Interviewer: One helix lysine stands out on our target, a bacterial RNA-binding S4 domain-containing protein, because two loops of the starting nanobody converge on it. Both chains are numbered sequentially, with no antibody scheme.

Target: MSGRKLQQLDFALRGEFITLDALLKATGLADSGGAAKQLIQSGQVQVDGREELRRGAKLRAGQVVAVSGARVRLLAAEGAGSA

Starting nanobody: DVQLVESGGGLVQAGGSLRLSCAASGFTSSSGFGYWGRQAPGKGREWVSGIVDEPGYLAYASSVKGRFTISRDNAKNTLYLQMNNLKPEDTALYYCARGYDVYSDDDRPYWGQGTQVTVSS

The predicted pose of the binder on its target:
Amino acid sequence: MSGRKLQQLDFALRGEFITLDALLKATGLADSGGAAKQLIQSGQVQVDGREELRRGAKLRAGQVVAVSGARVRLLAAEGAGSA
Amino acid sequence: DVQLVESGGGLVQAGGSLRLSCAASGFTSSSGFGYWGRQAPGKGREWVSGIVDEPGYLAYASSVKGRFTISRDNAKNTLYLQMNNLKPEDTALYYCARGYDVYSDDDRPYWGQGTQVTVSS
């Protein structure tokens, strides 16, 4: 309990989206694509407060991914003008 | 053989700057991903900053956003972390990770040994 910290990450997307499994791998929240698949399909990942079971779910600016120990905010790339 | 060697760490006073380097050998992909993490004594690992070449993103932990800048030099096959306005809280072993393809099931990242950053108040 005392050693658990929620880490806040900000991701600026240059394209329209990143897939959920790629996001988990790129942030080290999963050590491989296979690890990301298992984490997602076991129901341990939420997108915008809802369980997401699809490893290929497309994540876009404005969305929030939660997993044990981390919360990732997806942001528009600077100069894109969207929110 | 892929080897990652971090360098550029050291002792610096609060408010100072350092630039960390992660030089890769045997790693030739320009379309991969990389990130920096850190671990302070008695604390869990903390992800610091990452870069993905395709579709492209730059990302930062909230605690370092605005102070740290990640970049890549493809000609030198090197990942950098420019750290400005350093604080004692940034004291940690900094390590890099690199991978060929963020979308591959089997592409586990390669890791360096780390470089120590110590920020005195």

How do they meet?

Designer: That lysine is target K25, met by CDR1 and CDR3. CDR2 and the adjoining framework run along target Q7 to R14, pairing backbones. All structures and outcomes here are computed, with no experimental support.

Interviewer: Binder G56 makes a backbone hydrogen bond with target R14. Does G56Y cost us anything in binding?

Designer: Yes, predicted binding drops. Tyrosine rests against R14, but the backbone bond goes, as does one between binder D105 and target G33. Glycine's flexibility may suit this turn.

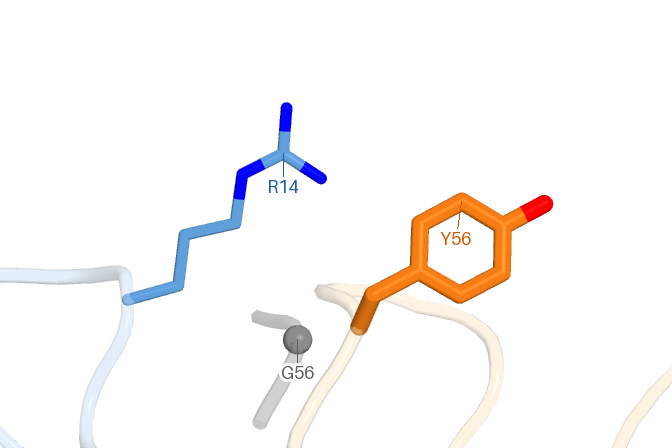
G56Y beside target R14, with the old side chain gray, the new one orange and target residues blue. The close-ups each come from a single predicted structure, whose polar contacts are dashed; the text follows the consensus of the predictions, so the two can differ.

Interviewer: Binder V102, in CDR3, lies against target A22, K25 and A26. Is V102W an improvement or a regression?

Designer: A predicted regression. Tryptophan keeps those neighbors and adds contacts, including a backbone bond to K25, but binder W47, G56 and D101 each lose a hydrogen bond. Its bulk probably shifts the interface.

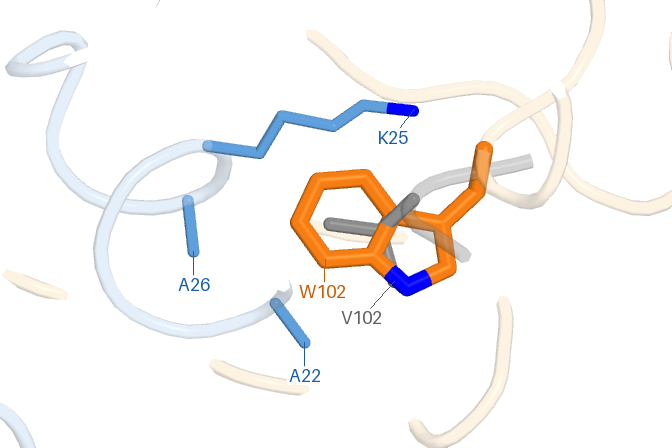
V102W with target A22, K25 and A26.

Interviewer: Binder A59 sits against target F11. Would A59H outcompete the baseline, our best design so far?

Designer: No, it would be expected to lose badly. No reliable bound arrangement emerges. Possibly there is room for only a small side chain against that phenyl ring.

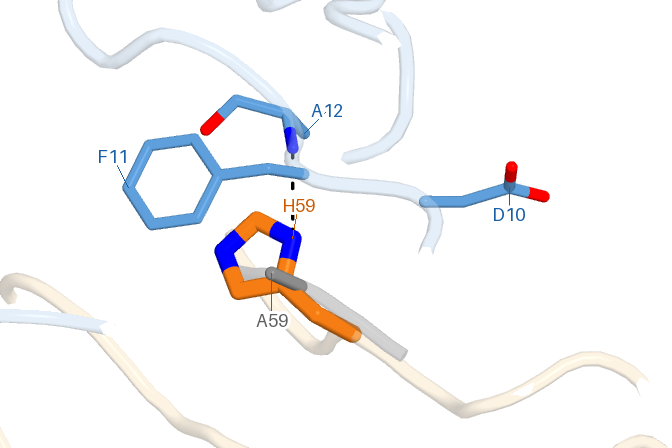
A59H with target D10, F11 and A12.

Interviewer: Binder P109, late in CDR3, just grazes target D31. Does P109V reduce affinity?

Designer: Yes, modelled affinity decreases, and the placement becomes uncertain. So faint a contact explains little; proline may instead help shape the loop.

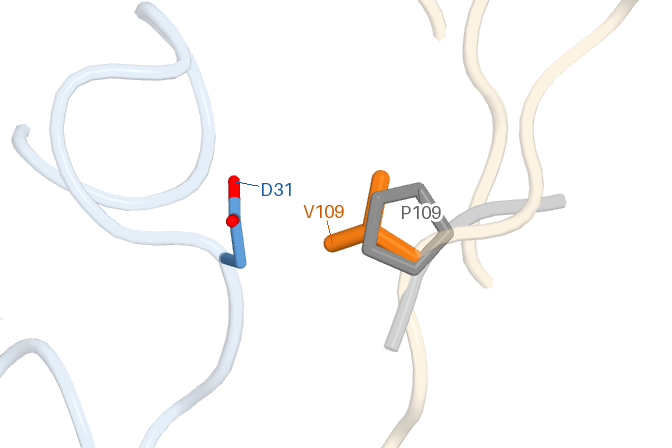
P109V near target D31.

Interviewer: Back to binder V102, on the target helix. With V102P, would the complex be more or less stable?

Designer: Far less stable in the prediction, with no dependable structure. Proline restricts the backbone and removes its amide hydrogen, which could distort CDR3.

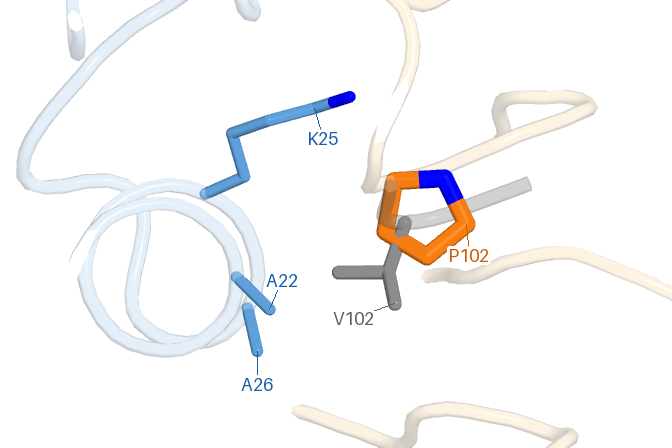
V102P with target A22, K25 and A26.

Interviewer: Does V102K, at that same helix contact, cost us binding?

Designer: Yes, computed binding falls, and the docking is unclear. A positive charge plausibly sits poorly between the target's two alanines and K25.

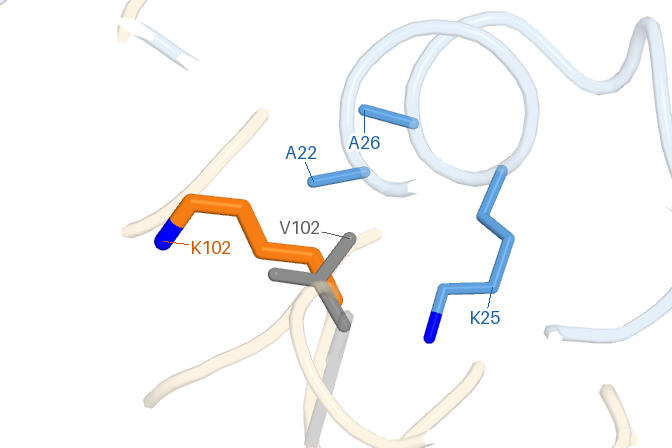
V102K with target A22, K25 and A26.

Interviewer: Binder Y103 touches target T19 and A22, while binder S104 bonds through its backbone to target K25. Is Y103H/S104Q an improvement or a regression?

Designer: A regression, as modelled, without a trustworthy placement. Histidine may cover the helix less well, but the two changes can't be separated.

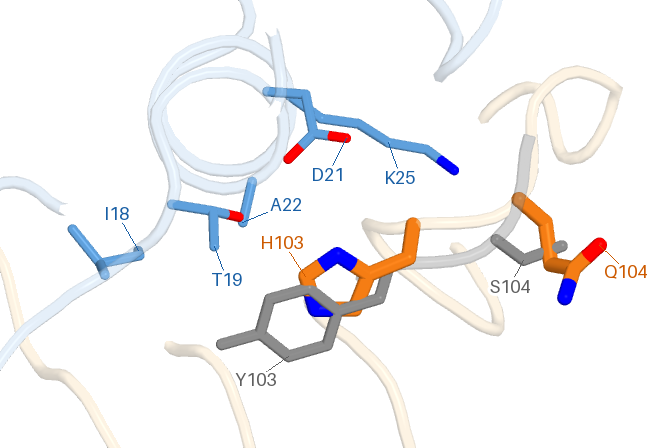
Y103H/S104Q with target T19, A22 and K25.

Interviewer: Binder Y35, in CDR1, lies over target G28. Would Y35K outcompete the baseline?

Designer: No, it is predicted to lose by a wide margin, with no settled way of docking. Glycine leaves backbone exposed, which a flat ring probably covers better than a flexible, charged chain.

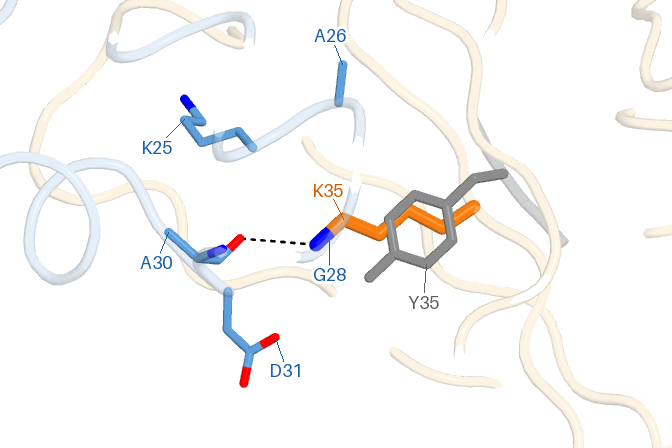
Y35K with target G28 and its neighbors.

Interviewer: Take that G28 contact again, along with binder Y57, which touches target F11, L13 and I18. Does Y35V/Y57F reduce affinity?

Designer: Yes, predicted affinity falls sharply, and the geometry is unresolved. Both variants lacking Y35 fare badly, which suggests its ring matters, though Y57F could contribute here.

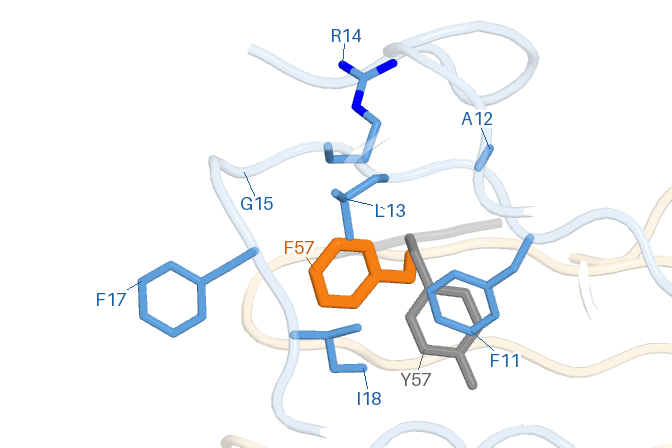
Y57F with target F11, L13 and I18.

Interviewer: If Y57S alone went into that CDR2 contact with target F11, L13 and I18, would the complex be more or less stable?

Designer: More stable, by prediction, so Y57S joins the baseline. Serine still touches F11 and L13 and hydrogen-bonds to the backbone of target R14. Binder G56 loses its own bond there, while binder V52 reaches F11. A short polar side chain may let CDR2 settle closer.

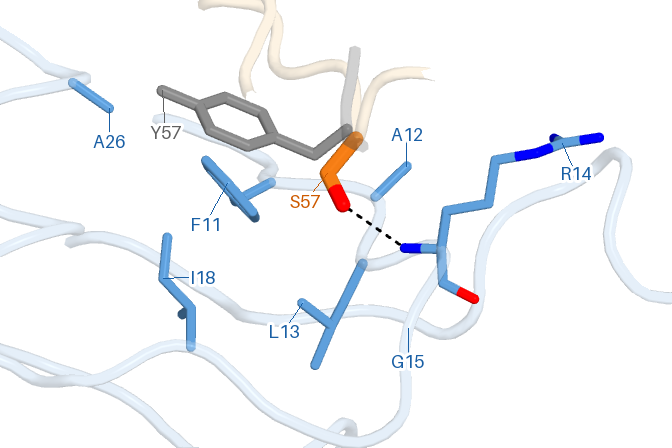
Y57S with target F11, L13, R14 and I18.

Interviewer: Binder L58 pairs backbones with target A12, and binder Y103 meets target T19 and A22. Does L58H/Y103L cost us anything?

Designer: Yes, it is expected to bind more weakly than the new baseline. Histidine keeps the pairing and leans on A12, but leucine only brushes the target, and binder S62 stops resting against target Q8. Lost helix coverage is a plausible cause, though not an isolated one.

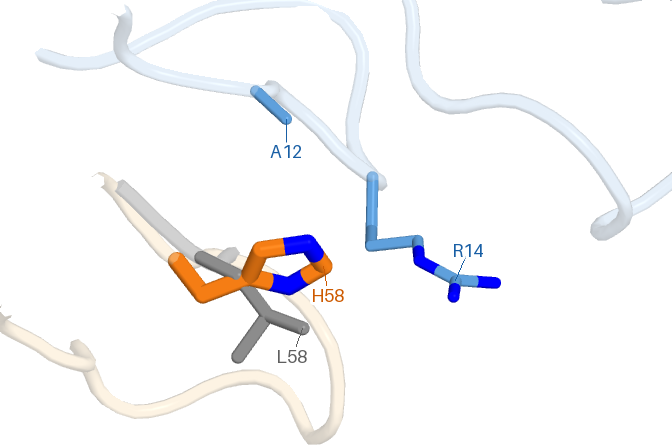
L58H with target A12 and R14.

Interviewer: Binder S104 has that backbone bond to target K25. Is S104L an improvement or a regression?

Designer: Neither; predicted binding is on par, and serine stays. Leucine keeps the bond, although binder S57 loses touch with target L13. A contact made by the backbone probably depends little on this swap.

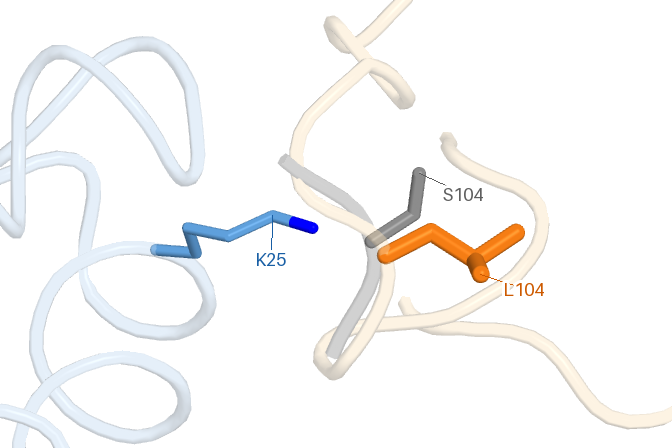
S104L beside target K25.

Interviewer: Binder D107, in CDR3, skims target K25, D31, S32 and G33. Would D107Y outcompete the baseline?

Designer: No, the prediction has it losing. The new residue bonds to the backbones of K25 and G33 and presses against K25 and S32, but binder F33 loses its K25 contact. The added ring may displace a more useful one.

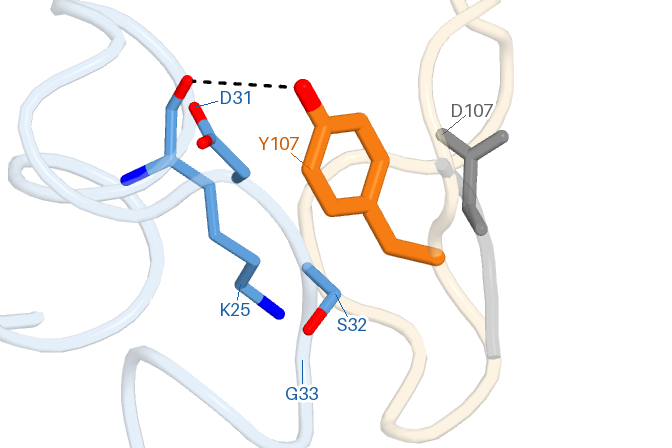
D107Y with target K25, D31, S32 and G33.

Interviewer: Binder F33 itself, in CDR1, rests on target K25 and A26. Does F33Y reduce affinity?

Designer: No, computed affinity increases, and F33Y is carried forward. Tyrosine keeps K25, while the A26 contact drops out, as does that of binder S57 with target L13. These contacts don't explain the gain; perhaps the hydroxyl suits the lysine's polar surroundings.

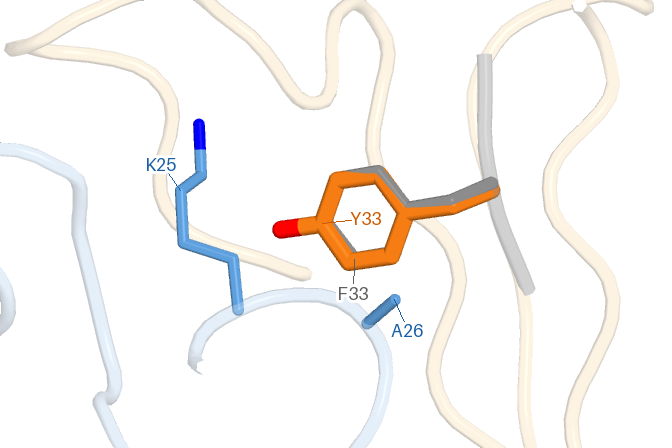
F33Y with target K25 and A26.

Interviewer: Binder P55, in CDR2, touches the target loop at R14 and G15. Would P55R make the complex more or less stable?

Designer: About equally stable, as modelled, so proline stays. Arginine keeps only G15. Binder Y35 and V52 gain contact with target A26, and binder Y103 with target T19, but binder V102 loses a backbone bond to target K25. The effects may cancel.

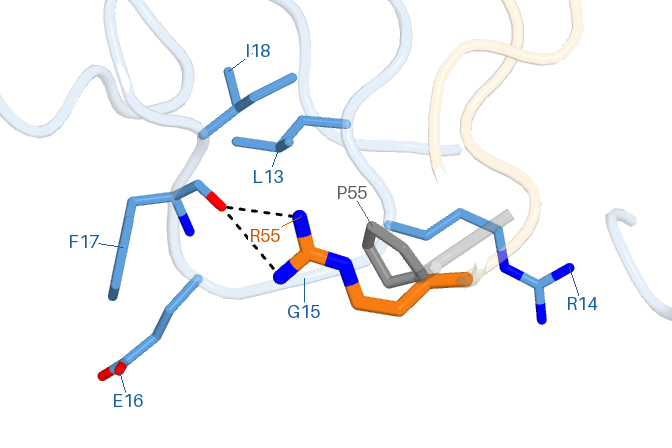
P55R with the target loop around R14 and G15.

Interviewer: Also in CDR2, binder D53 has no lasting target contact, and binder L58 pairs with target A12. Does D53I/L58T cost us binding?

Designer: No, it gains predicted binding, and both changes enter the baseline. Isoleucine finds no steady partner and threonine keeps the same backbone bond, so the contacts offer no explanation. Both are beta-branched and might favor a strand conformation, but neither can be credited alone.

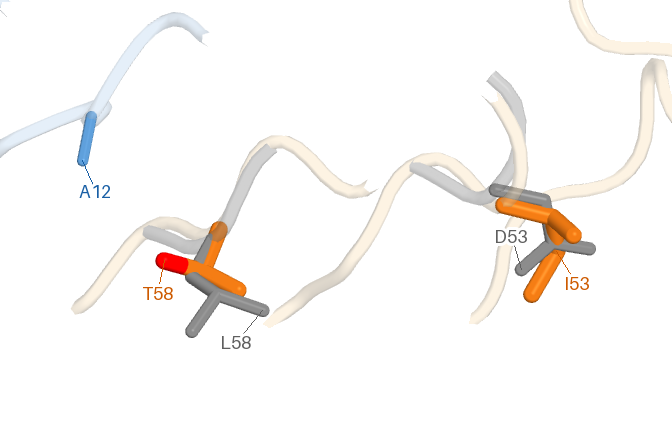
D53I/L58T with target A12.

Interviewer: Binder G99, at the base of CDR3, makes no consistent target contact. Is G99R an improvement or a regression?

Designer: A large predicted regression, leaving no credible bound structure. A long, charged side chain may crowd the loop's base and disturb how it meets the helix.

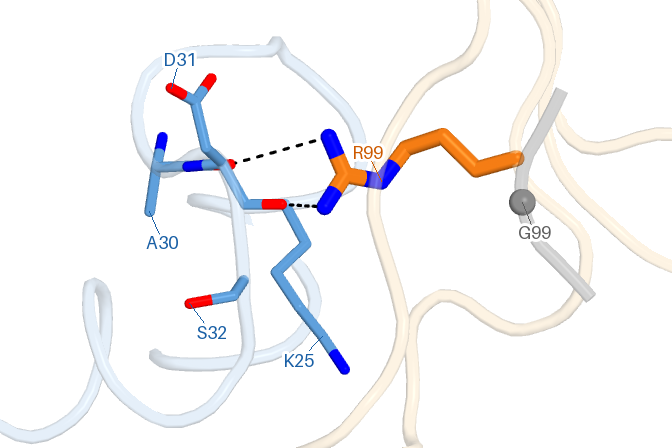
G99R near target K25, A30, D31 and S32.

Interviewer: In the current baseline, binder Y33 touches target K25 and A26. Would the reversal, Y33F, outcompete it?

Designer: No, it would be expected to lose. Phenylalanine touches the same residues, so the comparison again points to the hydroxyl, without revealing its role.

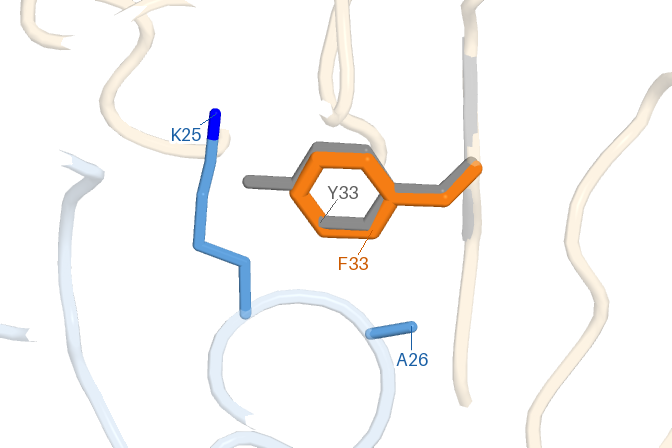
Y33F with target K25 and A26.

Interviewer: Binder T58 pairs with target A12, while binder V102 touches target A22 and bonds through its backbone to K25. Does T58L/V102L reduce affinity?

Designer: No, modelled affinity seems steady, and the baseline stands. Both backbone bonds persist, and binder L102 lies against target A22, K25 and A26. Leucine may be tolerated at both positions, or the changes may offset each other.

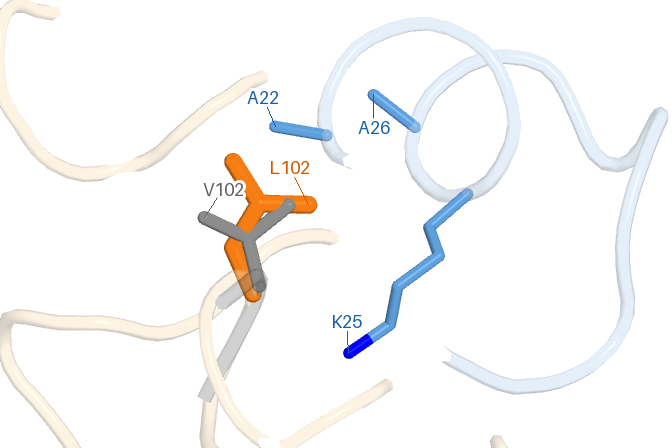
V102L with target A22, K25 and A26.

Interviewer: Which design comes out best overall?

Designer: The one carrying F33Y/D53I/Y57S/L58T. Its predicted binding is far better than that of the start, and its interface is modelled with confidence.

Final nanobody: DVQLVESGGGLVQAGGSLRLSCAASGFTSSSGYGYWGRQAPGKGREWVSGIVIEPGSTAYASSVKGRFTISRDNAKNTLYLQMNNLKPEDTALYYCARGYDVYSDDDRPYWGQGTQVTVSS

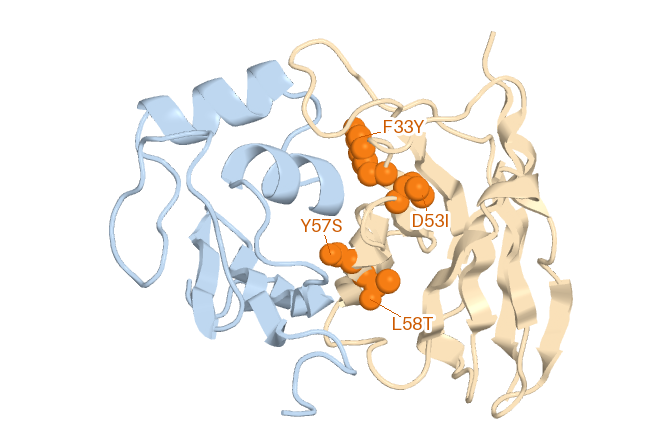
The whole final complex, with the target pale blue, the binder pale orange and side chains that differ from the start as orange spheres.

Interviewer: So what does this target want from a binder?

Designer: The predictions favor two adjoining grips. Along the target strand, binder T58, Y60 and S62 pair backbones with target A12, D10 and Q8. Binder W47 covers target L9 and T27, and binder K65 forms a salt bridge with D10. Around target F11, small binder side chains are favored: alanine at 59, and serine at 57, which reaches the backbone of target R14. Binder I53 and T58 are favored as a pair.

On the helical side, the predictions favor tyrosines at binder 33 and 35, over target K25, A26 and G28. They also favor a modest aliphatic side chain at binder 102 and probably tyrosine at 103, both against target A22. The backbones of binder D101, V102 and S104 hold K25, while binder D105 bonds to target G33 and G34 and forms a salt bridge with target R55.

In the binder, they argue for keeping G56, G99 and P109, and for avoiding histidine at 59, tyrosine at 107, and tryptophan, proline or lysine at 102. Extra contacts from a bigger side chain can come with weaker predicted binding when its neighbors lose theirs.